Biochemist: The target is a bacterial DUF2383 domain-containing protein.

Target sequence: MMQPIEEDLRADIEAIEEAYEFMLAYAAQGMSGDEAGGTGSQIREVLMRCQAAAGQLPMHLRALVDAKEVDAAGDYHAFIDIVERDAADTCVALRLILGQGAISSQLIDNLNAWSHLRSLLTDLFVMDEVLKGS

Starting binder: SKEEERAERAAEAPILTKHINISHQKIAINEGRLAKATNDGDKAQAKSLAPQIAFLKTFIKRMQRKLKEIQ

Backbone model:
């Protein structure tokens, strides 16, 4: 049942990448905090979806690798261990930010600058290319 | 349905274009910040900004590839 696994993985990647796109736009707006009903309410929803996707990402990657029966599966799983650590780091940061009473554009700009978030995104770029042909 | 899938993909193109433009604007801002940090001798800030600029360029390429696949 590879099609549903691929769809689950794609949904995770889309949620994380779209969250980063939204965060870049949010950081550019100069907001001192998240405002009720506007882009402020959207930032919390976006970060929550990103957190959920990052939490499920390692499981979906492992399921896809197992279903594909790839050669040298141990190398894939070792890389997925790296993805899992980066996703866990990202979830820690998102939990901290979601716990704040106000989510400013500066806070999101600092998160966008954070190297561990970029590491997770880069992990996804690598995995997307590696798994594309199979 | 296939009509709904086509409409959703077509609706993505303006959004991706907007986000690509925002990313270019962020690169331009960060390149100015990097130049200032370099002139001021602020090595910590320069070390922080250079990888951010490089990553944004990579992320733009990924969004451009998605945009091309939609169109």
């Amino acid at each position: 049942m590879m099609q549903p696994i691929e769809e689950d993985l794609r949904a995770d990647i889309e949620a994380i990448e779209e969250a980063y796109e939204f965060m870049l736009a949010y950081a550019a707006q100069g907001m001192s905090g998240d405002e009720a009903g506007g882009t402020g309410s959207q930032i919390r929803e976006v970060l929550m979806r990103c957190q959920a996707a990052a939490g499920q990402l390692p499981m979906h990657l492992r399921a896809l690798v197992d279903a594909k029966e790839v050669d040298a599966a141990g190398d894939y799983h070792a890389f997925i261990d790296i993805v899992e650590r980066d996703a866990a780091d990202t979830c820690v940061a998102l939990r901290l930010i979601l716990g704040q009473g106000a989510i400013s554009s500066q806070l999101i700009d600092n998160l966008n600058a954070w190297s561990h978030l970029r590491s997770l995104l880069t992990d996804l770029f690598v995995m997307d290319e590696v798994l594309k042909g199979s | 349905s296939k009509e709904e899938e086509r409409a959703e993909r077509a609706a993505e193109a303006p959004i991706l274009t907007k986000h690509i433009n925002i990313s270019h604007q962020k690169i331009a801002i960060n390149e100015g910040r990097l130049a200032k940090a370099t002139n001021d001798g602020d090595k910590a800030q320069a070390k922080s900004l250079a990888p951010q600029i490089a990553f944004l360029k990579t992320f733009i390429k990924r969004m451009q590839r998605k945009l091309k696949e939609i169109q």

Structural biologist: All structures and outcomes here are computed predictions, judged at the binding interface, rather than measurements.

Biochemist: The first trial puts His19Tyr, Ser23Trp, Pro51Gln and Phe59His into the binder. What happens?

Structural biologist: Predicted affinity falls sharply. In the starting design, our template, Phe59 lies against the target's Glu17, Tyr20, Glu21, Leu24 and Phe125, while binder His19 hydrogen-bonds to target Glu21. The variant cannot be placed reliably. Disturbing those contacts may matter more than changing the peripheral Ser23 and Pro51, but no substitution is isolated.

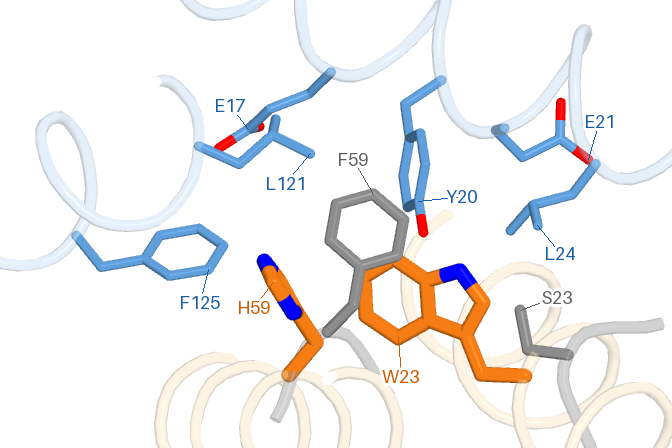
Binder Phe59His and Ser23Trp, with old side chains in gray, new ones in orange and target residues, including Tyr20, Leu24 and Phe125, in blue. Throughout, dashed lines are the polar contacts of just the one model drawn; some don't hold up in repeat predictions, and the text doesn't count them.

Biochemist: What about Thr58Tyr with Phe59Arg?

Structural biologist: Predicted binding is greatly reduced. Both original residues touch the target's Phe125 from the binder's second helix. With no dependable model of the new complex, their replacements' contacts are unknown.

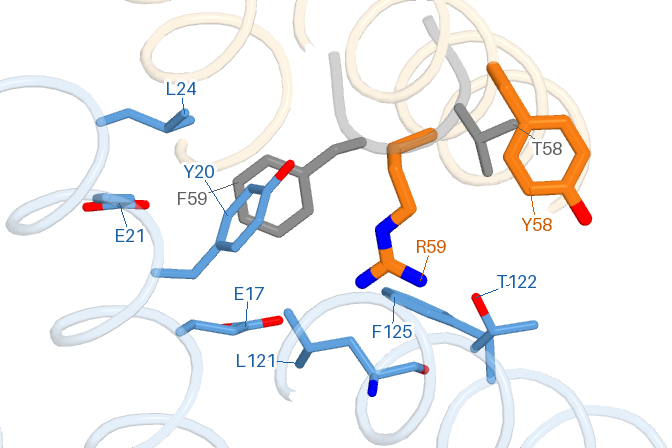
Binder Phe59Arg and Thr58Tyr near target Glu17, Tyr20, Glu21 and Phe125.

Biochemist: And Phe59Arg alone?

Structural biologist: It is far inferior by the score, and no convincing binding mode emerges. Arginine could in principle pair with the target's Glu17 and Glu21, but this template apparently depends on the phenyl ring covering target Tyr20, Leu24 and Phe125.

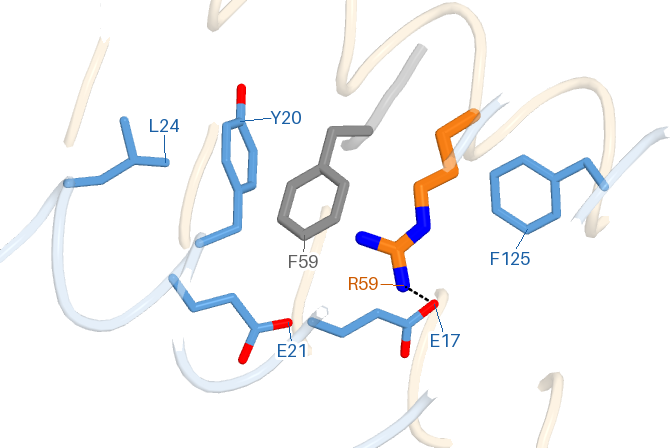
Binder Phe59Arg among target Glu17, Tyr20, Glu21, Leu24 and Phe125.

Biochemist: How do Lys26His, Gln52Met, Arg62Thr and Arg65Asn fare together?

Structural biologist: Predicted affinity is much lower, and the binder's placement is uncertain. The template has salt bridges from Lys26 to target Asp109, from Arg62 to target Glu17 and Asp128, and from Arg65 to target Glu129. Removing so much positive charge opposite an acidic surface is a plausible cause, although Gln52, against target Ala113, changes too.

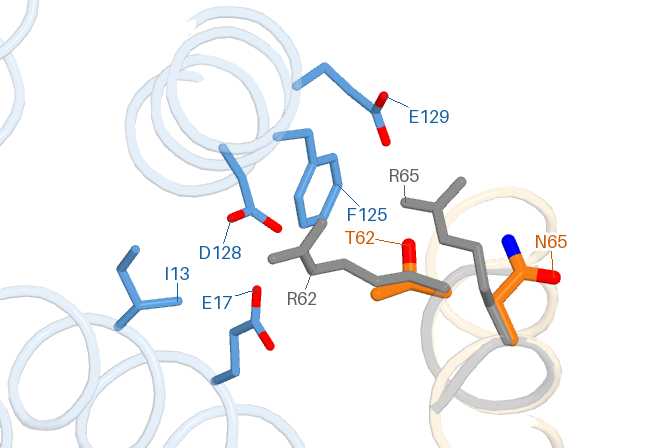
Binder Arg62Thr and Arg65Asn, overlaid on the template's pose, near target Glu17, Asp128 and Glu129.

Biochemist: The next trial combines Phe59Arg, Arg62His, Met63His and Glu69Arg. What does that give?

Structural biologist: Predicted affinity rises, and this becomes the template. The binder shifts, and Arg59 forms salt bridges with target Glu17 and Glu21 while touching Phe125. His62 gives up the old arginine's bridges but rests against target Phe125 and Asp128. Position 63 trades contact with target Glu21 for a hydrogen bond to Glu17. Position 69, previously without a steady partner, bridges to target Asp128 and Glu129, despite the nearby Lys132.

On the first helix, Glu12 gains a salt bridge to target Arg10, His19 gains a hydrogen bond to target Glu14, and Ile22 moves from target Leu24 and Ala25 to Glu21. Since Phe59Arg alone is harmful, its companions probably allow an arrangement that suits its charge.

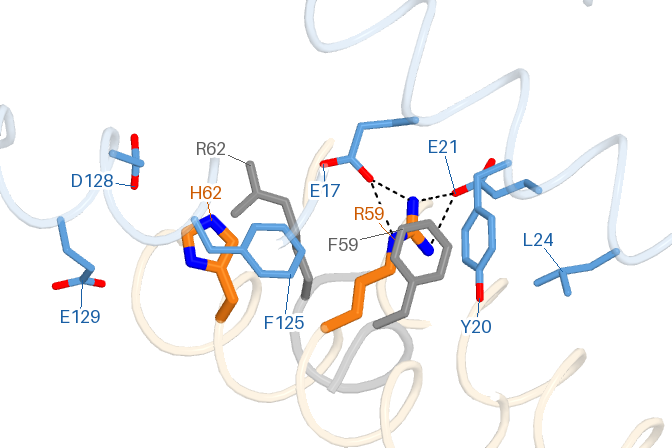
Binder Phe59Arg and Arg62His with target Glu17, Glu21, Phe125 and Asp128.

Biochemist: On that template, what do Lys26Met, Arg33Tyr, Arg59Lys and His62Ile do?

Structural biologist: Predicted binding is severely reduced, with no trustworthy complex to inspect. Tyrosine cannot keep Arg33's salt bridge to target Asp109. Lys26, which touches target Leu24, is replaced along with the central Arg59 and His62, so the cause could be shared.

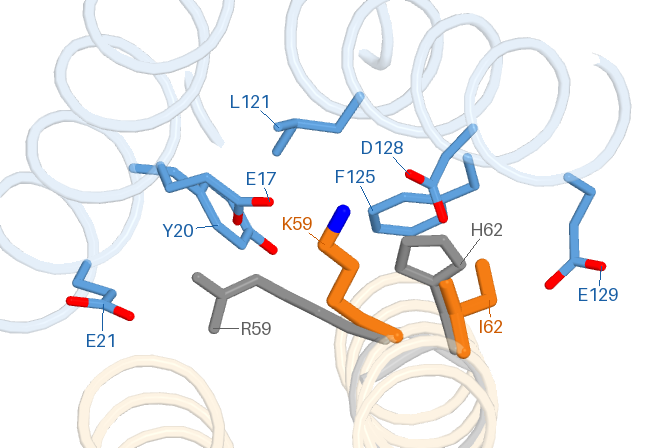
Binder Arg59Lys and His62Ile, overlaid on the template's pose, near target Glu17, Glu21, Phe125 and Asp128.

Biochemist: What about the single substitution Lys18Tyr?

Structural biologist: Predicted affinity is lower. The lysine grazes target Glu14 and Glu18, whereas tyrosine only brushes target Glu21. Even a loosely held positive charge seems useful beside these glutamates.

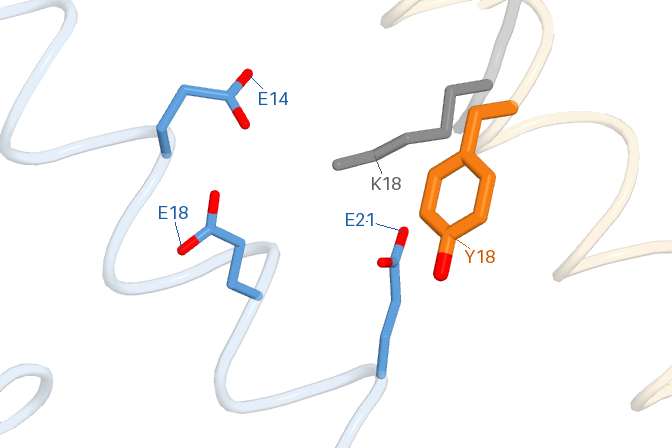
Binder Lys18Tyr beside target Glu14, Glu18 and Glu21.

Biochemist: And Glu4Val with His62Ile?

Structural biologist: The pair is far inferior by the score and has no reliable placement. Glu4 hardly reaches target Met1, so suspicion falls on losing His62 against target Phe125 and Asp128. Branched, nonpolar isoleucine may be a poor substitute for a flat, polar ring between aromatic and acidic neighbours.

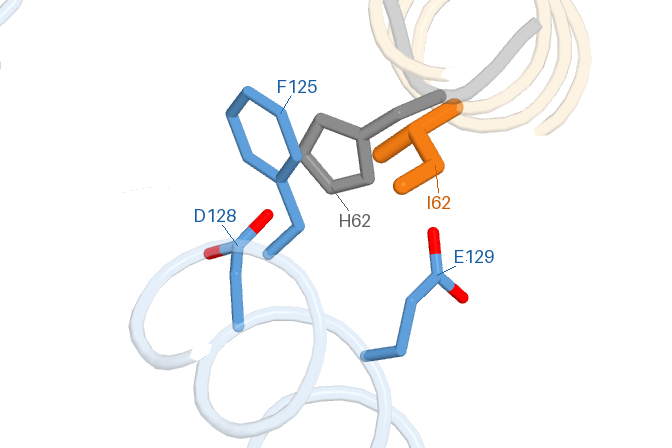
Binder His62Ile with target Phe125, Asp128 and Glu129.

Biochemist: What comes of Glu8Trp, Asn30Met, Arg33Lys and Gln52Tyr?

Structural biologist: Predicted affinity falls steeply. Glu8 and Asn30 make little contact in the template, but Arg33 pairs with target Asp109 and Gln52 sits against target Asn112. A shorter lysine or bulkier tyrosine might disturb that region, though the variant's structure is too uncertain to tell.

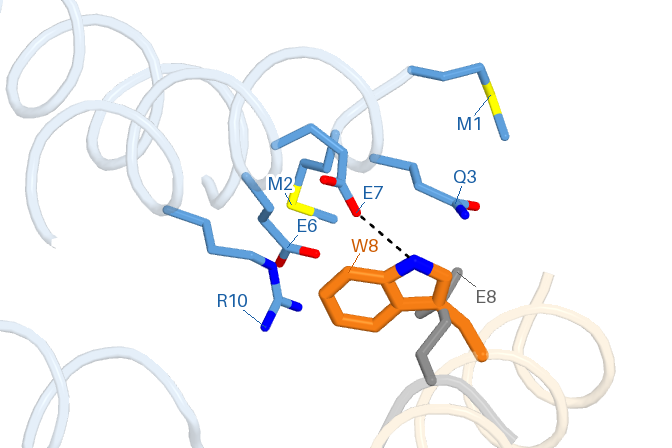
Binder Glu8Trp near target Gln3, Glu6, Glu7 and Arg10.

Biochemist: How does Phe55Tyr compare?

Structural biologist: Predicted affinity is much lower. Either ring contacts target Tyr20, Arg118, Leu121 and Phe125. Elsewhere, binder Thr58 gains contact with target Phe125, and binder Glu12 loses its bridge to target Arg10. These contacts do not readily explain so large a loss, but burying a hydroxyl in a mostly nonpolar site may be costly.

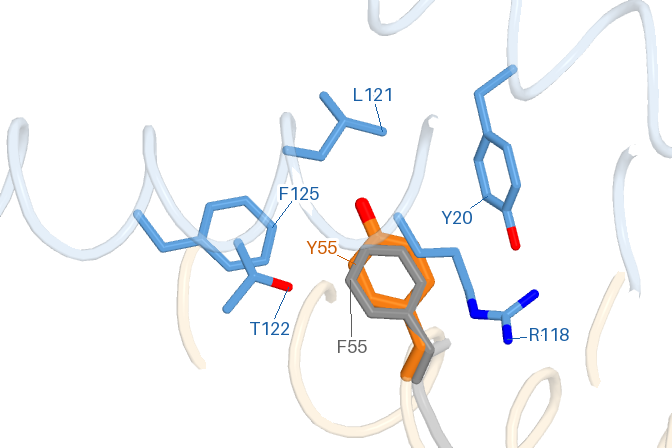
Binder Phe55Tyr among target Tyr20, Arg118, Leu121 and Phe125.

Biochemist: What about Lys26Glu and Gln52His?

Structural biologist: Predicted binding is essentially unchanged, so the template stays. Position 26 touches target Leu24 with either charge, suggesting that its carbon chain is what counts. Position 52 swaps contact with target Asn112 for a hydrogen bond to Tyr20. Binder Lys18 gains a bridge to target Glu21 while binder Leu56 leaves target Leu24, so gains and losses may cancel.

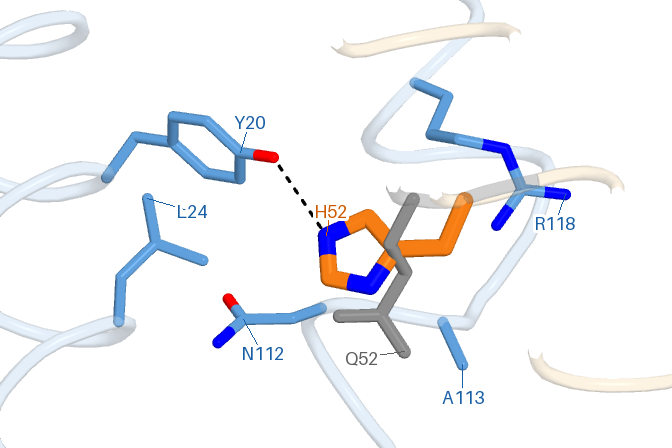
Binder Gln52His near target Tyr20, Leu24 and Asn112.

Biochemist: And Pro51Asp with Thr58Tyr?

Structural biologist: Predicted binding is improved, and both substitutions join the template. Thr58 has no steady partner, whereas Tyr58 reaches target Phe125. Binder Arg33 also picks up target Ala28. Position 51 only skims target Arg118 either way, so the aromatic contact is the likelier explanation, although replacing a proline could help the helix. The earlier trial containing Thr58Tyr also carries Phe59Arg, which alone is enough to harm the starting design.

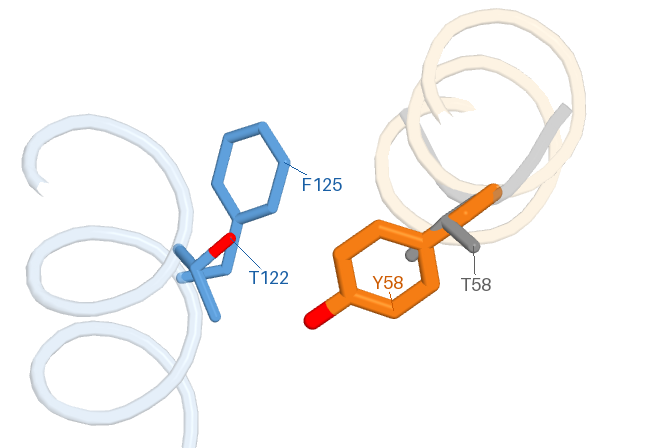
Binder Thr58Tyr beside target Thr122 and Phe125.

Biochemist: What happens with Ser1Tyr, Ser48Leu, Phe55Trp and Arg59Trp?

Structural biologist: Predicted affinity falls a long way, leaving no credible binding mode. Both serines are marginal contacts. Tryptophan at 59 forfeits the salt bridges to target Glu17 and Glu21, and at 55 it may crowd target Tyr20 and Leu121. This trial cannot separate those effects.

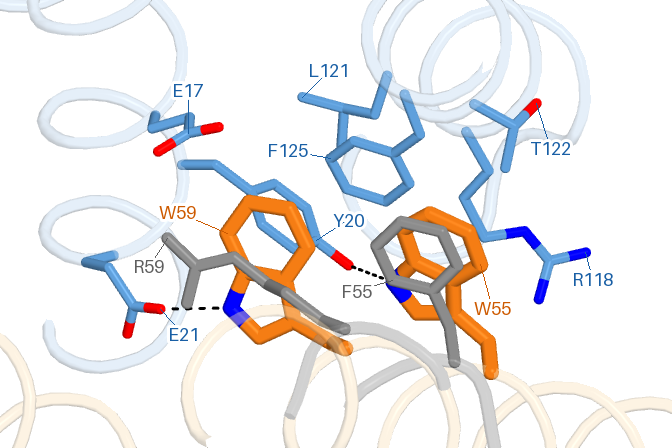
Binder Arg59Trp and Phe55Trp with target Glu17, Tyr20, Glu21, Leu121 and Phe125.

Biochemist: And Phe55Tyr combined with Tyr58His?

Structural biologist: That variant is far inferior by the score. Both rings keep their partners, but binder Arg59 loses target Tyr20, and binder Arg69 loses its bridge to target Glu129. The result fits the earlier penalty for a hydroxyl at 55, leaving the effect of His58 unclear.

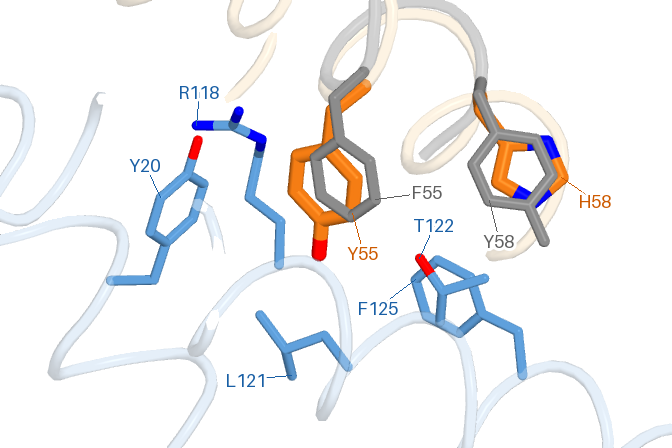
Binder Phe55Tyr and Tyr58His near target Tyr20, Arg118, Leu121 and Phe125.

Biochemist: How do Asn30Arg and Leu56Ile fare?

Structural biologist: Predicted binding is greatly reduced. In the template, Leu56 rests on target Leu24, which Asn30 just reaches. Isoleucine's branching near the backbone, or a large charged group beside that leucine, could spoil the fit, but the complex is too poorly defined to decide.

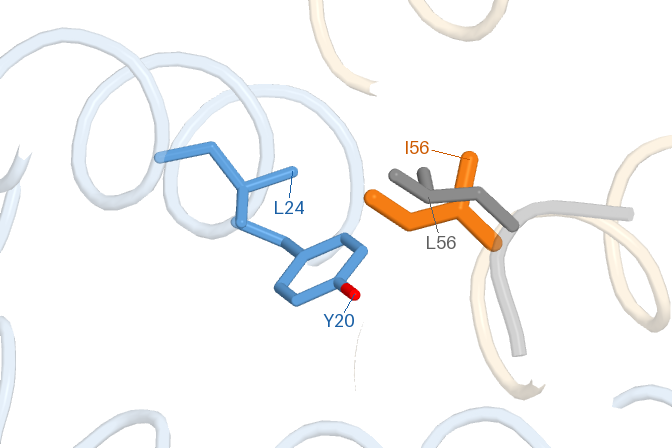
Binder Leu56Ile, overlaid on the template's pose, beside target Tyr20 and Leu24.

Biochemist: What about Lys18Asn with His63Val?

Structural biologist: Predicted affinity is far lower. In this template, Lys18 forms salt bridges with target Glu14 and Glu18, and His63 hydrogen-bonds to target Glu17. Neither replacement holds a steady contact, and binder Arg59 loses target Tyr20. A new hydrogen bond from binder His62 to target Asp128 apparently cannot compensate.

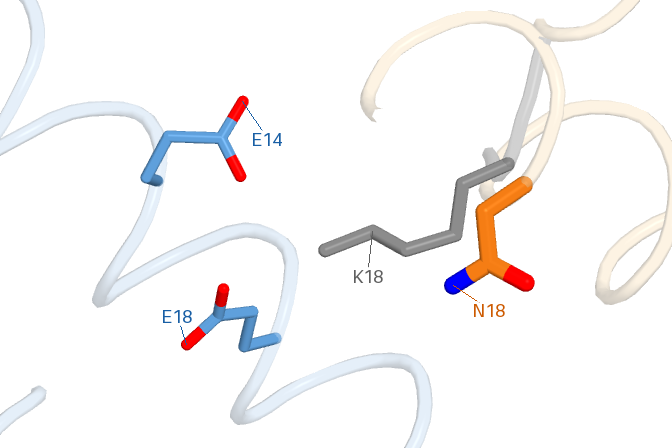
Binder Lys18Asn beside target Glu14 and Glu18.

Biochemist: And Glu4Ser with Arg69Asn?

Structural biologist: Predicted binding is about the same, and the template is kept. Position 4 stays peripheral. Asn69 loses the bridges to target Asp128 and Glu129, and binder Arg59 again loses target Tyr20. However, like-charge encounters also disappear, between binder Arg69 and target Lys132 and between binder Glu8 and target Glu7. That relief may offset the losses, or those bridges may contribute little.

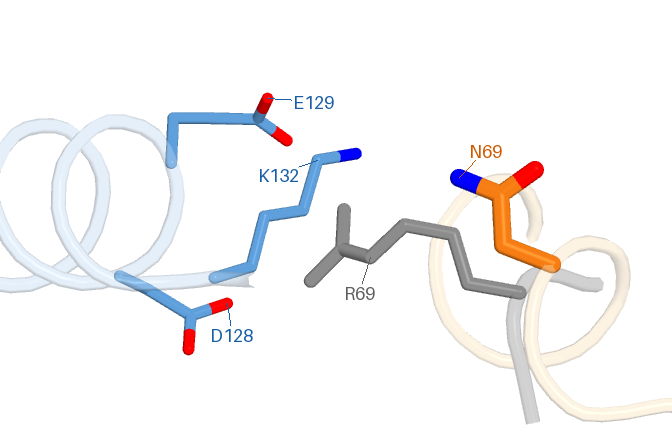
Binder Arg69Asn with target Asp128, Glu129 and Lys132.

Biochemist: What does Lys26Leu do?

Structural biologist: Predicted affinity is higher, making this the template. Leucine keeps lysine's contacts with target Leu24 and Ala25 and adds Glu21. Binder Glu8 is no longer close to target Glu7, although binder Phe55 loses target Phe125. A compact nonpolar side chain seems to suit this patch, consistent with the tolerated charge reversal. Methionine and histidine appear here only amid other substitutions, so they cannot be judged alone.

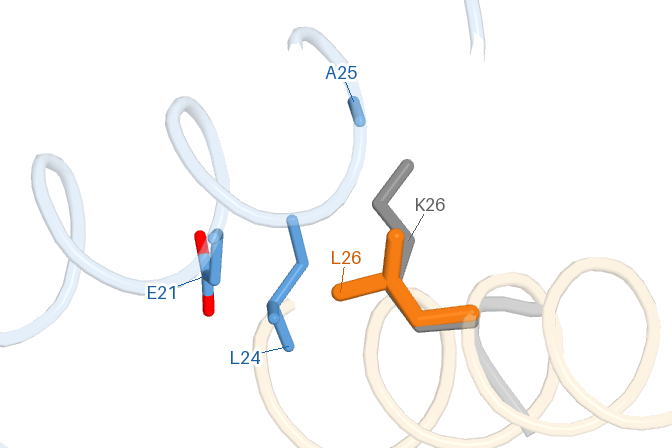
Binder Lys26Leu against target Glu21, Leu24 and Ala25.

Biochemist: Which design is best overall?

Structural biologist: The one carrying Lys26Leu, Pro51Asp, Thr58Tyr, Phe59Arg, Arg62His, Met63His and Glu69Arg. Its predicted affinity is far higher than the starting design's, and its interface is modelled with confidence.

Final binder: SKEEERAERAAEAPILTKHINISHQLIAINEGRLAKATNDGDKAQAKSLADQIAFLKYRIKHHQRKLKRIQ

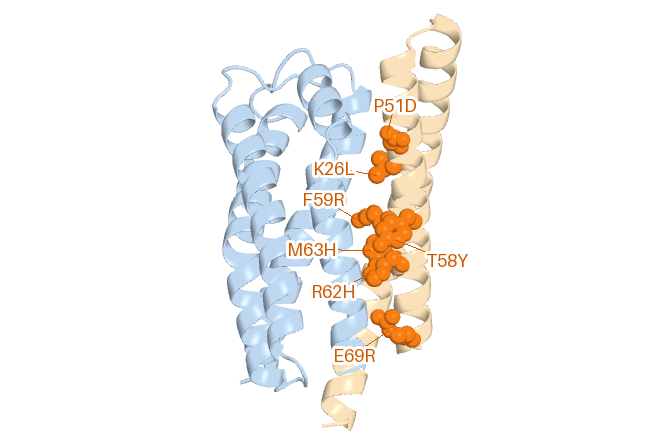
The whole final complex, with the target in pale blue, the binder in pale orange and side chains that differ from the start as orange spheres.

Biochemist: So what does this target want from a binder?

Structural biologist: The predictions favor a nonpolar centre bordered by partners for the target's acidic residues. In the centre, they favor phenylalanine at binder position 55 against target Tyr20, Arg118 and Leu121, leucine at 26 and probably 56 against target Leu24, and probably tyrosine at 58 against target Phe125.

Around it, they favor positive charges and hydrogen-bond donors: Lys18 for target Glu14 and Glu18, His19 for target Glu14 and Glu21, and Arg33 for target Asp109. Arg59 suits target Glu17 and Glu21 in the shifted arrangement, with His62 against target Phe125 and Asp128 and His63 bonded to target Glu17. Apart from Lys18, the support for these comes from combined substitutions, and Arg69 appears dispensable.

The predictions argue most directly against tyrosine at binder position 55 or 18, and against introducing Arg59 on its own. More tentatively, they disfavor isoleucine at 56 or 62, tryptophans at 55 and 59, and stripping several polar partners from the target's acidic surface at once.